# Side-chain changes in a minibinder against an unannotated Actinomycetes protein

The target was an unannotated protein from Actinomycetes, possibly a single domain of it.

Target sequence: MVFQQFNLFPHLSAIDNIALAVHSVTGKSKEEARERAALELKKVGLIKWAMNHPAQLSGGQQQRVAIARALSLDPKLMLFDEPTSALDPELVGEVLAVMRQLAETGMTMVVVTHEMGFAKEVGDQCIFMEDGYTVASGGADFFDTCTNERARQFIGSVL

Starting binder sequence: MEDMVETLRKYLDELVKNKTVFVIFPDDSRRVREVIIDIAKEKGITIVVISSSKGGIFVELIRI

The two are predicted to dock like this:
Amino acid sequence: MVFQQFNLFPHLSAIDNIALAVHSVTGKSKEEARERAALELKKVGLIKWAMNHPAQLSGGQQQRVAIARALSLDPKLMLFDEPTSALDPELVGEVLAVMRQLAETGMTMVVVTHEMGFAKEVGDQCIFMEDGYTVASGGADFFDTCTNERARQFIGSVL
Amino acid sequence: MEDMVETLRKYLDELVKNKTVFVIFPDDSRRVREVIIDIAKEKGITIVVISSSKGGIFVELIRI
């Protein structure tokens, strides 16, 4: 089953945007869904704005609510597929900040990106791919220790 | 050179168990995304996919 989420529902508060997703997807009671929604808002630093509607939130706060809504569905893995490439520049920093917070809380994350700065800060494992093959890989020291010529060219062109 | 699919299969079970941040610098992010989703479905792993759109992030939940 695939469940897709777009913009927040403007007529629902932040907590009820999340609770609706929990109720609809997991079948939990409305009370249980609201309790889960509060927990997820706390994780993204927005519990104080739980009763605010999207129009009362900054664009960055709205992104955090959207991420909290995704987390409320209890995924085993989060895949971030070029998560900033189409964003308005004003939102990029906020999304990266939330991703950093999630990494710190121990969320399992796969990040498919060309954002080298973020990768250097939080990546536990890094893989450089070309033409359907893994050309180079490494741990958190990938950027310092990688000897593969194509990977080094990529690193040099961005840093 | 290791095939992308072999690499991703090898690490996916470990990533889920170990709360690991795994960064992929793709040649084709769409292909990488499709492979990861296929492996997750094969293993019965619930996955959230987050990508960007004009108005913010776009979120998909994939459940078995």

Every structure and binding outcome described here was computed rather than measured.

## Strands 1 and 3 and a neighbouring loop

Design 1 made P26D+I57Q in the starting binder, the initial incumbent. Pro26, ending strand 1, had touched target Val112 and His114, and Ile57, in strand 3, had packed against target Ala66 and Ile67. Swapping in the pair gave a weaker predicted binder, and it was dropped. Asp26 contacted target Met129 instead, while Gln57 turned to target Asn7 and Gln63. Polar groups probably suited these largely nonpolar sites poorly, although the two effects could not be separated.

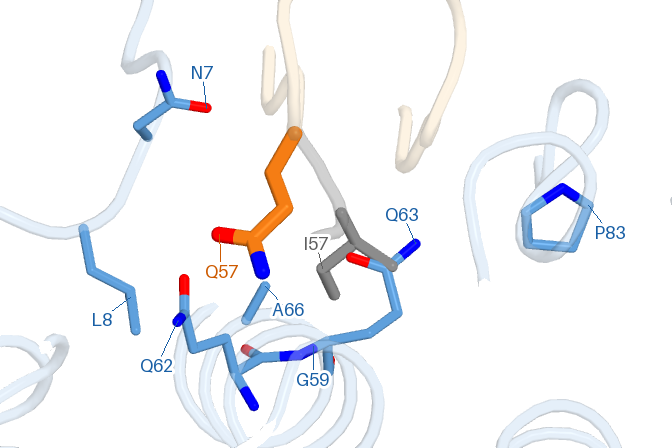
The I57Q change near target Asn7, Gln63 and Ala66, with the old side chain gray, the new one orange and target residues blue. Only one of the repeated predictions is pictured each time, with dashes for its possible hydrogen bonds; only those that persist from model to model count as bonds in the text.

Design 2 carried L61F in strand 3, where the leucine had rested on target Phe3 and Leu73. Once it was in the sequence, predicted affinity was essentially unchanged, and the incumbent stayed. The ring kept the backbone hydrogen bond to Phe3 and packed against Leu73 and target Val25, apparently trading one hydrophobic contact for another.

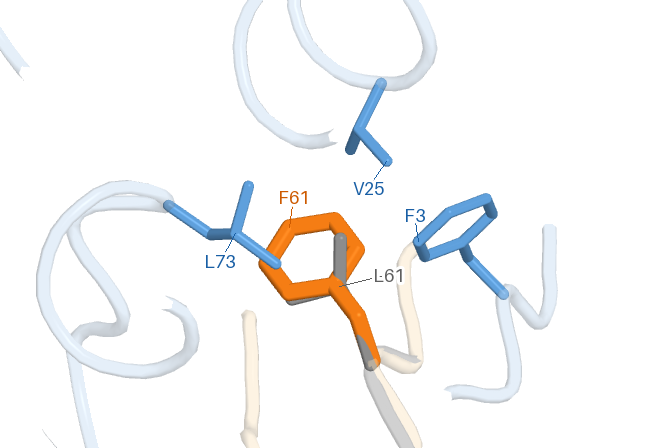
The L61F change with target Phe3, Val25 and Leu73.

Design 3 introduced F58L, replacing a strand 3 ring that lay against target Gln4 and Phe6. The binder was expected to bind about as tightly, so Phe58 remained. Leu58 only grazed target Gln5, suggesting that the aromatic packing had contributed little.

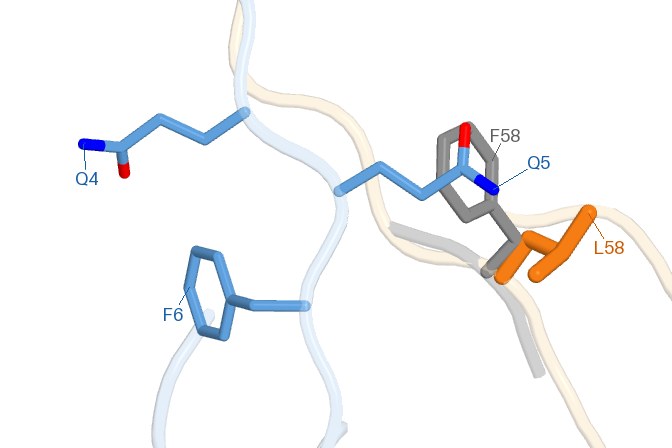
The L58 side chain from F58L beside target Gln4, Gln5 and Phe6.

Design 4 tested K19R in the loop before strand 1, where the lysine had touched target Gly106. The swap left predicted binding level with the incumbent's and was not kept. Arginine made the same contact, as might be expected of another long, positively charged side chain.

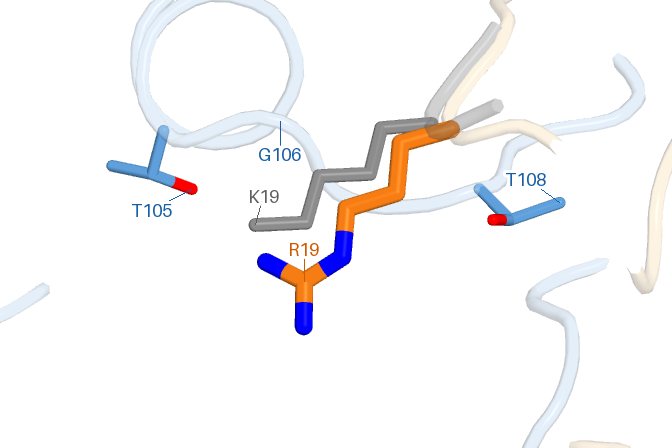
The K19R change near target Thr105, Gly106 and Thr108.

Design 5 combined F22L+F25M in strand 1. Phe22 had packed on target Val110, Gln125 and Ile127, and Phe25 among target Ala119, Cys126, Phe128, Phe143 and Phe154. With both in the sequence, predicted affinity was higher, and this design became the incumbent. Backbone pairing survived at both positions. Leu22 kept Gln125 and Ile127, while Met25 kept Phe128 and Phe143 and reached target Met116 and Phe142. Flexible methionine may have fitted this aromatic pocket more comfortably than a rigid ring, but neither change was tested alone.

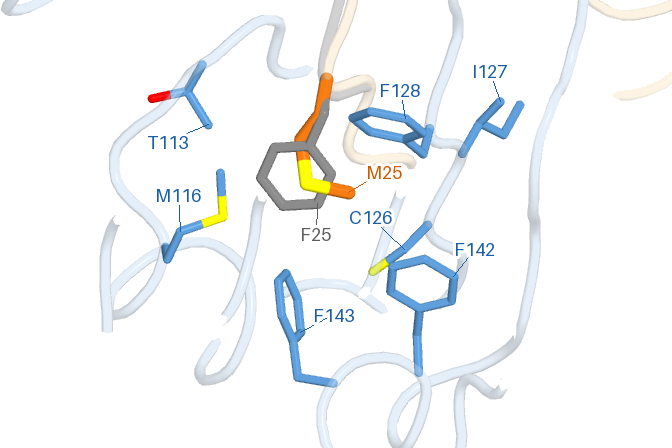
The F25M change among target Met116, Phe128, Phe142 and Phe143.

## Helix 1 and strands 2 and 3

Design 6 made Y11F+I57R. Tyr11, in helix 1, had lain on target Gln125 and Ile127; Ile57 had packed against target Ala66, Ile67 and Val95, its backbone bonded to Gln63. The binder was expected to bind less tightly, and both changes were discarded. Phe11 preserved the tyrosine's contacts, whereas Arg57 lost the isoleucine's and merely brushed target Asn7. Vacating that hydrophobic patch was the likelier cause.

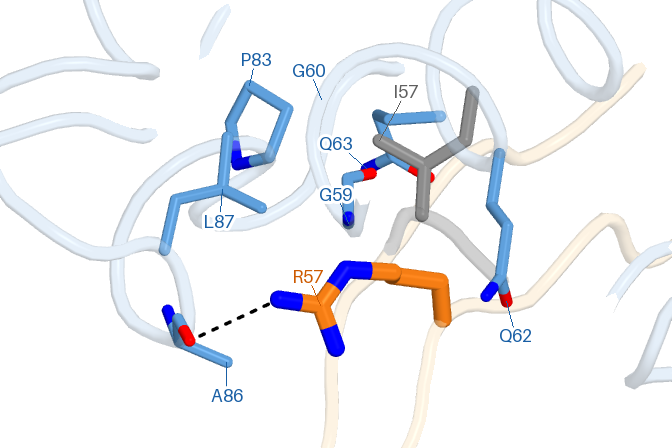
The I57R change near target Gln62, Gln63, Pro83 and Leu87.

Design 7 paired I50Y+I57R. Ile50, in strand 2, had packed on target Met78 and Phe80, and Ile57 on the Ala66 and Ile67 patch. Swapping in both produced a much weaker predicted binder, so the incumbent stood. Tyr50 left Met78 and hydrogen-bonded to target Gln63, Arg57 made only glancing contacts, and binder Ser52 lost part of its hold on the target's Thr84 to Ala86 loop. Disturbing both hydrophobic anchors together may explain the size of the loss.

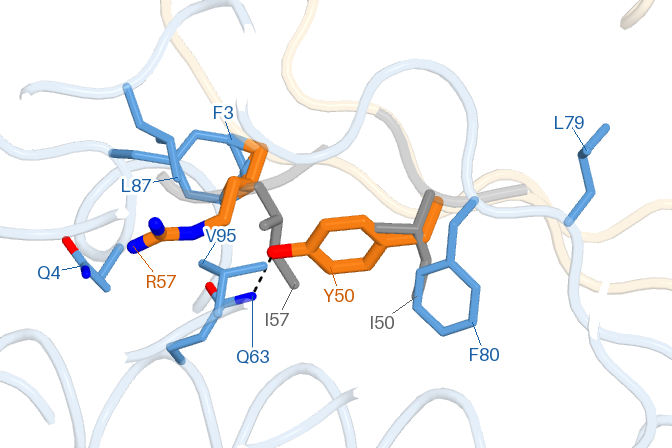
The I50Y+I57R changes with target Gln63, Phe80, Leu87 and Val95.

## The end of strand 1 and the N-terminus

Design 8 carried P26A alone. The proline had packed on target Val112, its backbone hydrogen-bonded to His114. Once alanine was in place, predicted affinity rose, making this the new incumbent. Ala26 itself touched the target only lightly, but neighbouring binder Asp27 gained a backbone hydrogen bond with target Met129. Removing proline's constraint plausibly let the strand pairing extend, without the charge that aspartate had brought in design 1.

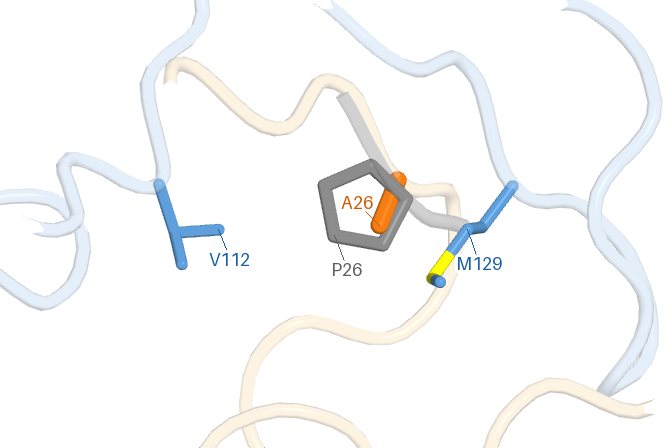
The P26A change with target Val112 and Met129.

Design 9 introduced I24F+D27F. Ile24 had sat among target Val110, Val112, Ile127 and Met129. Asp27, in the following loop, had bonded to the backbone of target Met129 and Asp131, despite the nearby negative charges of Glu130 and Asp131. The binder was expected to bind far less tightly, and the pair was rejected. Phe24 kept the same partners, but Phe27 lost those bonds, and binder Met4 separated from target Gly132. Lost hydrogen bonding, perhaps with crowding at position 24, seemed to outweigh any relief of charge repulsion.

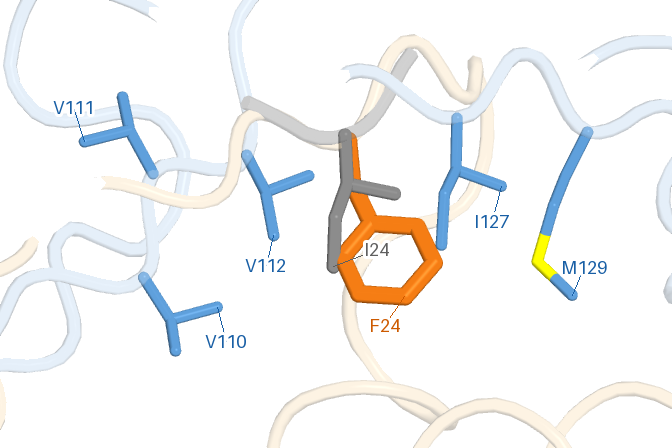
The I24F change among target Val110, Val112, Ile127 and Met129.

Design 10 tested M1R at the binder's N-terminus, where methionine had touched target Tyr133 and Val135. The swap gave similar predicted binding and was not adopted. Arg1 kept only Tyr133, so the Val135 contact appeared dispensable.

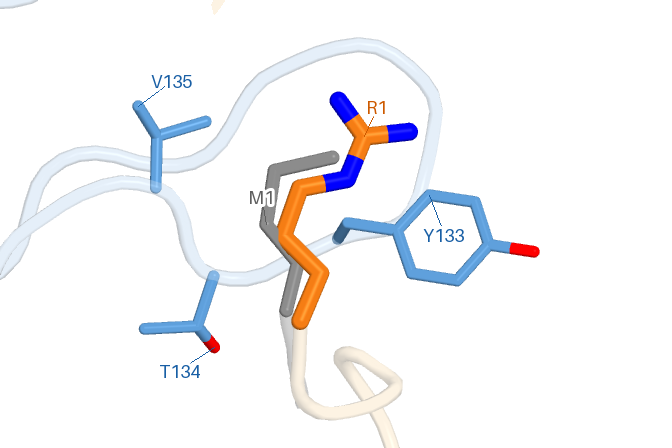
The M1R change beside target Tyr133, Thr134 and Val135.

## Strand 2, helix 2 and surrounding positions

Design 11 made I50Y on its own, replacing the isoleucine packed against target Met78 and Phe80. With tyrosine in the sequence, predicted affinity was lower, and Ile50 was retained. The ring left Met78 for target Ile67 and Pro83 while keeping Phe80. Binder Ile57 lost its hydrogen bond to target Gln63, and binder Ser52 its packing on target Ala86, suggesting that the bulkier residue displaced its neighbours.

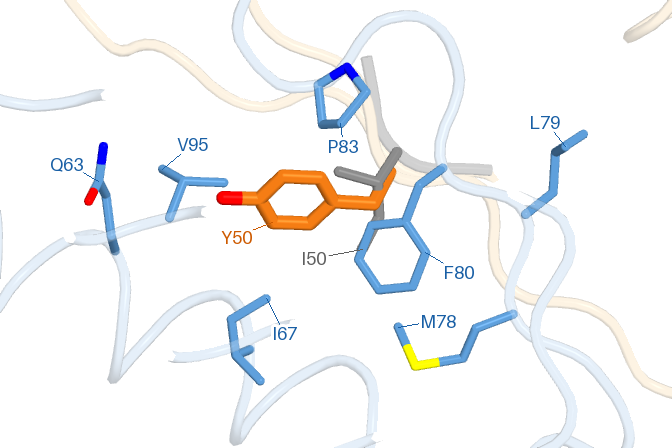
The I50Y change with target Ile67, Met78, Phe80 and Pro83.

Design 12 carried I36T in helix 2, where the isoleucine had leaned on target Leu79. The binder was expected to bind just as tightly, leaving the incumbent in place. Threonine, also branched near the backbone, still reached Leu79, which probably sufficed.

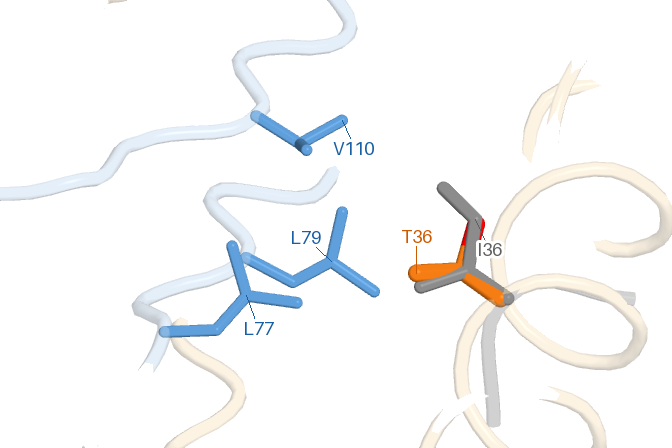
The I36T change near target Leu77, Leu79 and Val110.

Design 13 introduced V23A in strand 1. The valine had touched target Ala119 and paired through its backbone with target Gln125 and Ile127. Swapping in alanine left predicted binding about the same, and it was not carried forward. All these contacts persisted, implying that the backbone mattered more here than side-chain bulk.

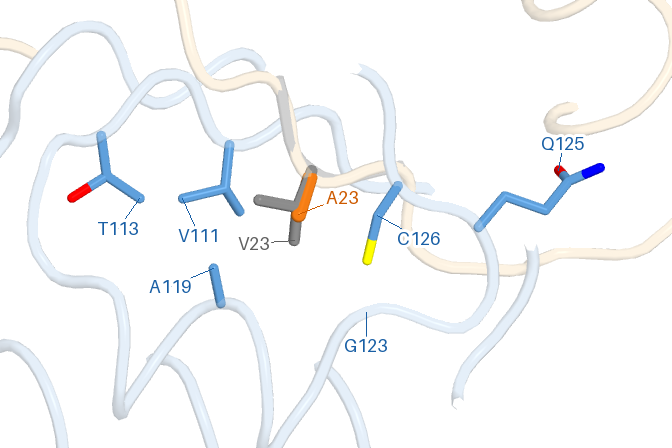
The V23A change with target Ala119, Gln125 and Cys126.

Design 14 combined V16L+I50Y. Val16, in helix 1, had touched target Lys76, and Ile50 target Met78 and Phe80. Once both were present, predicted affinity fell, and neither was kept. Leu16 still touched Lys76, while Tyr50 shifted and loosened binder Ser52 and Ile57 much as in design 11. Tyrosine alone could therefore account for the loss.

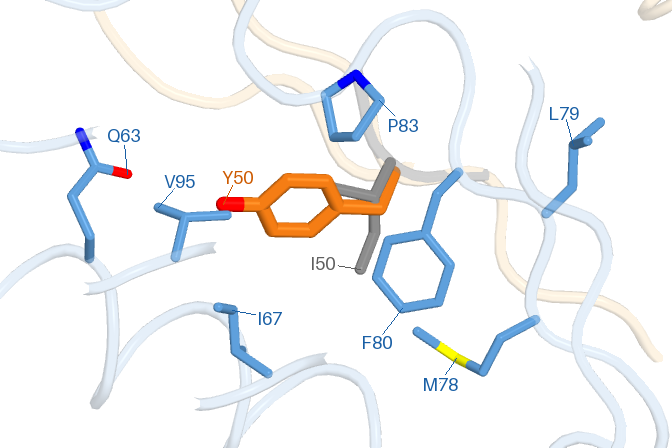
The I50Y change among target Gln63, Ile67, Met78 and Phe80.

Design 15 tested S53E in strand 2, where the serine had only skimmed target Ala86 and Leu87. The binder was expected to bind about as tightly, and the incumbent was unchanged. Glu53 brushed the same residues and target Phe6, its charge apparently finding neither a partner nor a conflict.

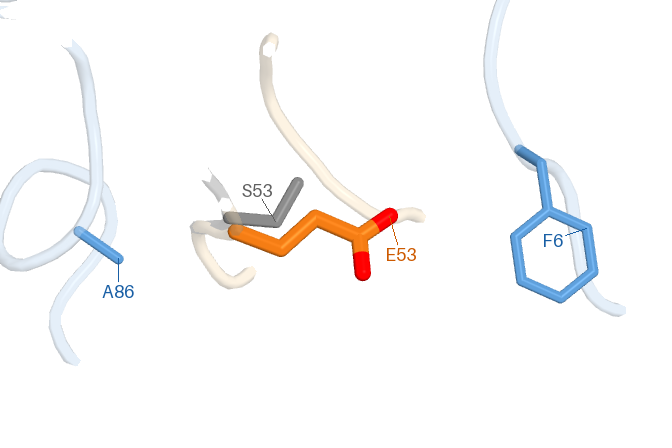
The S53E change near target Phe6 and Ala86.

Design 16 made M1R+F58K. Met1 had contacted target Tyr133 and Val135, and Phe58 target Gln4. The swaps yielded a binder predicted to match the incumbent, which was retained. Arg1 stayed on Tyr133 and Lys58 had no persistent partner, consistent with the tolerance seen in designs 3 and 10.

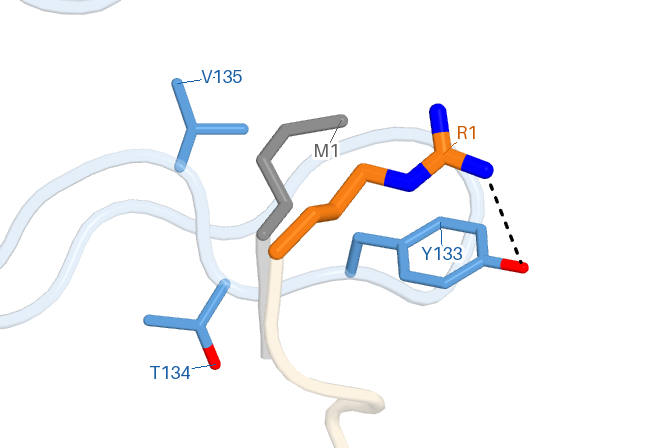
The M1R change with target Tyr133 and Val135.

Design 17 carried R33Y in helix 2. The arginine had packed on target Leu79 and formed a salt bridge with target Asp81. Once tyrosine replaced it, predicted affinity was lower, and the change was dropped. Tyr33 touched both residues but could not supply the salt bridge, and binder Ser29 also lost its hydrogen bond to Asp81. That carboxylate probably needed a positive partner.

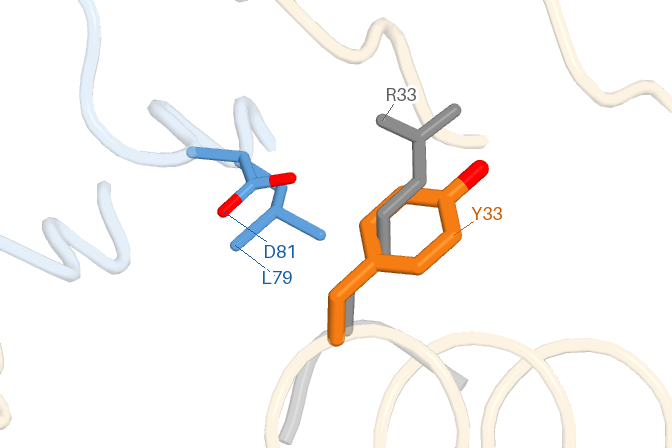
The R33Y change with target Leu79 and Asp81.

## What the target wants from a binder

The best predicted binder was design 8, which carried F22L+F25M+P26A and had a confidently modelled interface.

Final binder sequence: MEDMVETLRKYLDELVKNKTVLVIMADDSRRVREVIIDIAKEKGITIVVISSSKGGIFVELIRI

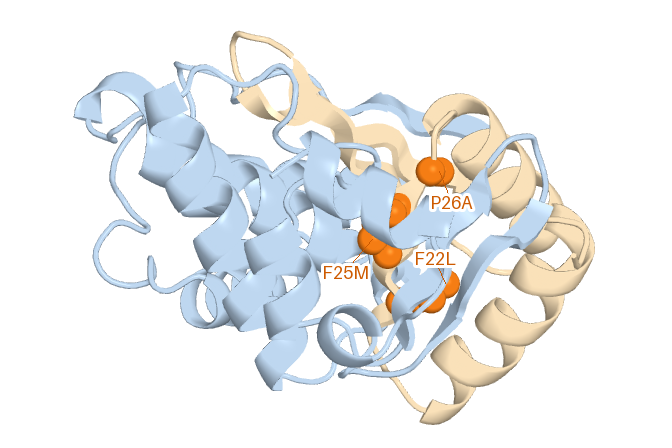
The final complex, with the target pale blue, the binder pale orange and side chains that differ from the start as orange spheres.

The predictions favored binder strands that paired with the target's own: strand 1 between the target's Met109 to Thr113 and Asp124 to Met129 segments, strand 2 along Leu77 to Asp81, and strand 3 along Met1 to Gln5. On this framework they favored non-aromatic hydrophobic side chains, namely Leu22 with Met25, and Ile24, Ile50 and Ile57, although the evidence for all but Ile50 came from paired changes. Small, neutral Ala26, a hydrogen-bonding Asp27 and a positive Arg33 opposite target Asp81 completed the preferred set.

Binder positions 1, 19, 23, 36, 53, 58 and 61 tolerated the replacements tried, without predicted gain. The predictions argued against tyrosine at 50 or 33 and, less conclusively, against polar or charged residues at 57, aspartate at 26 and phenylalanines at 24 and 27 together.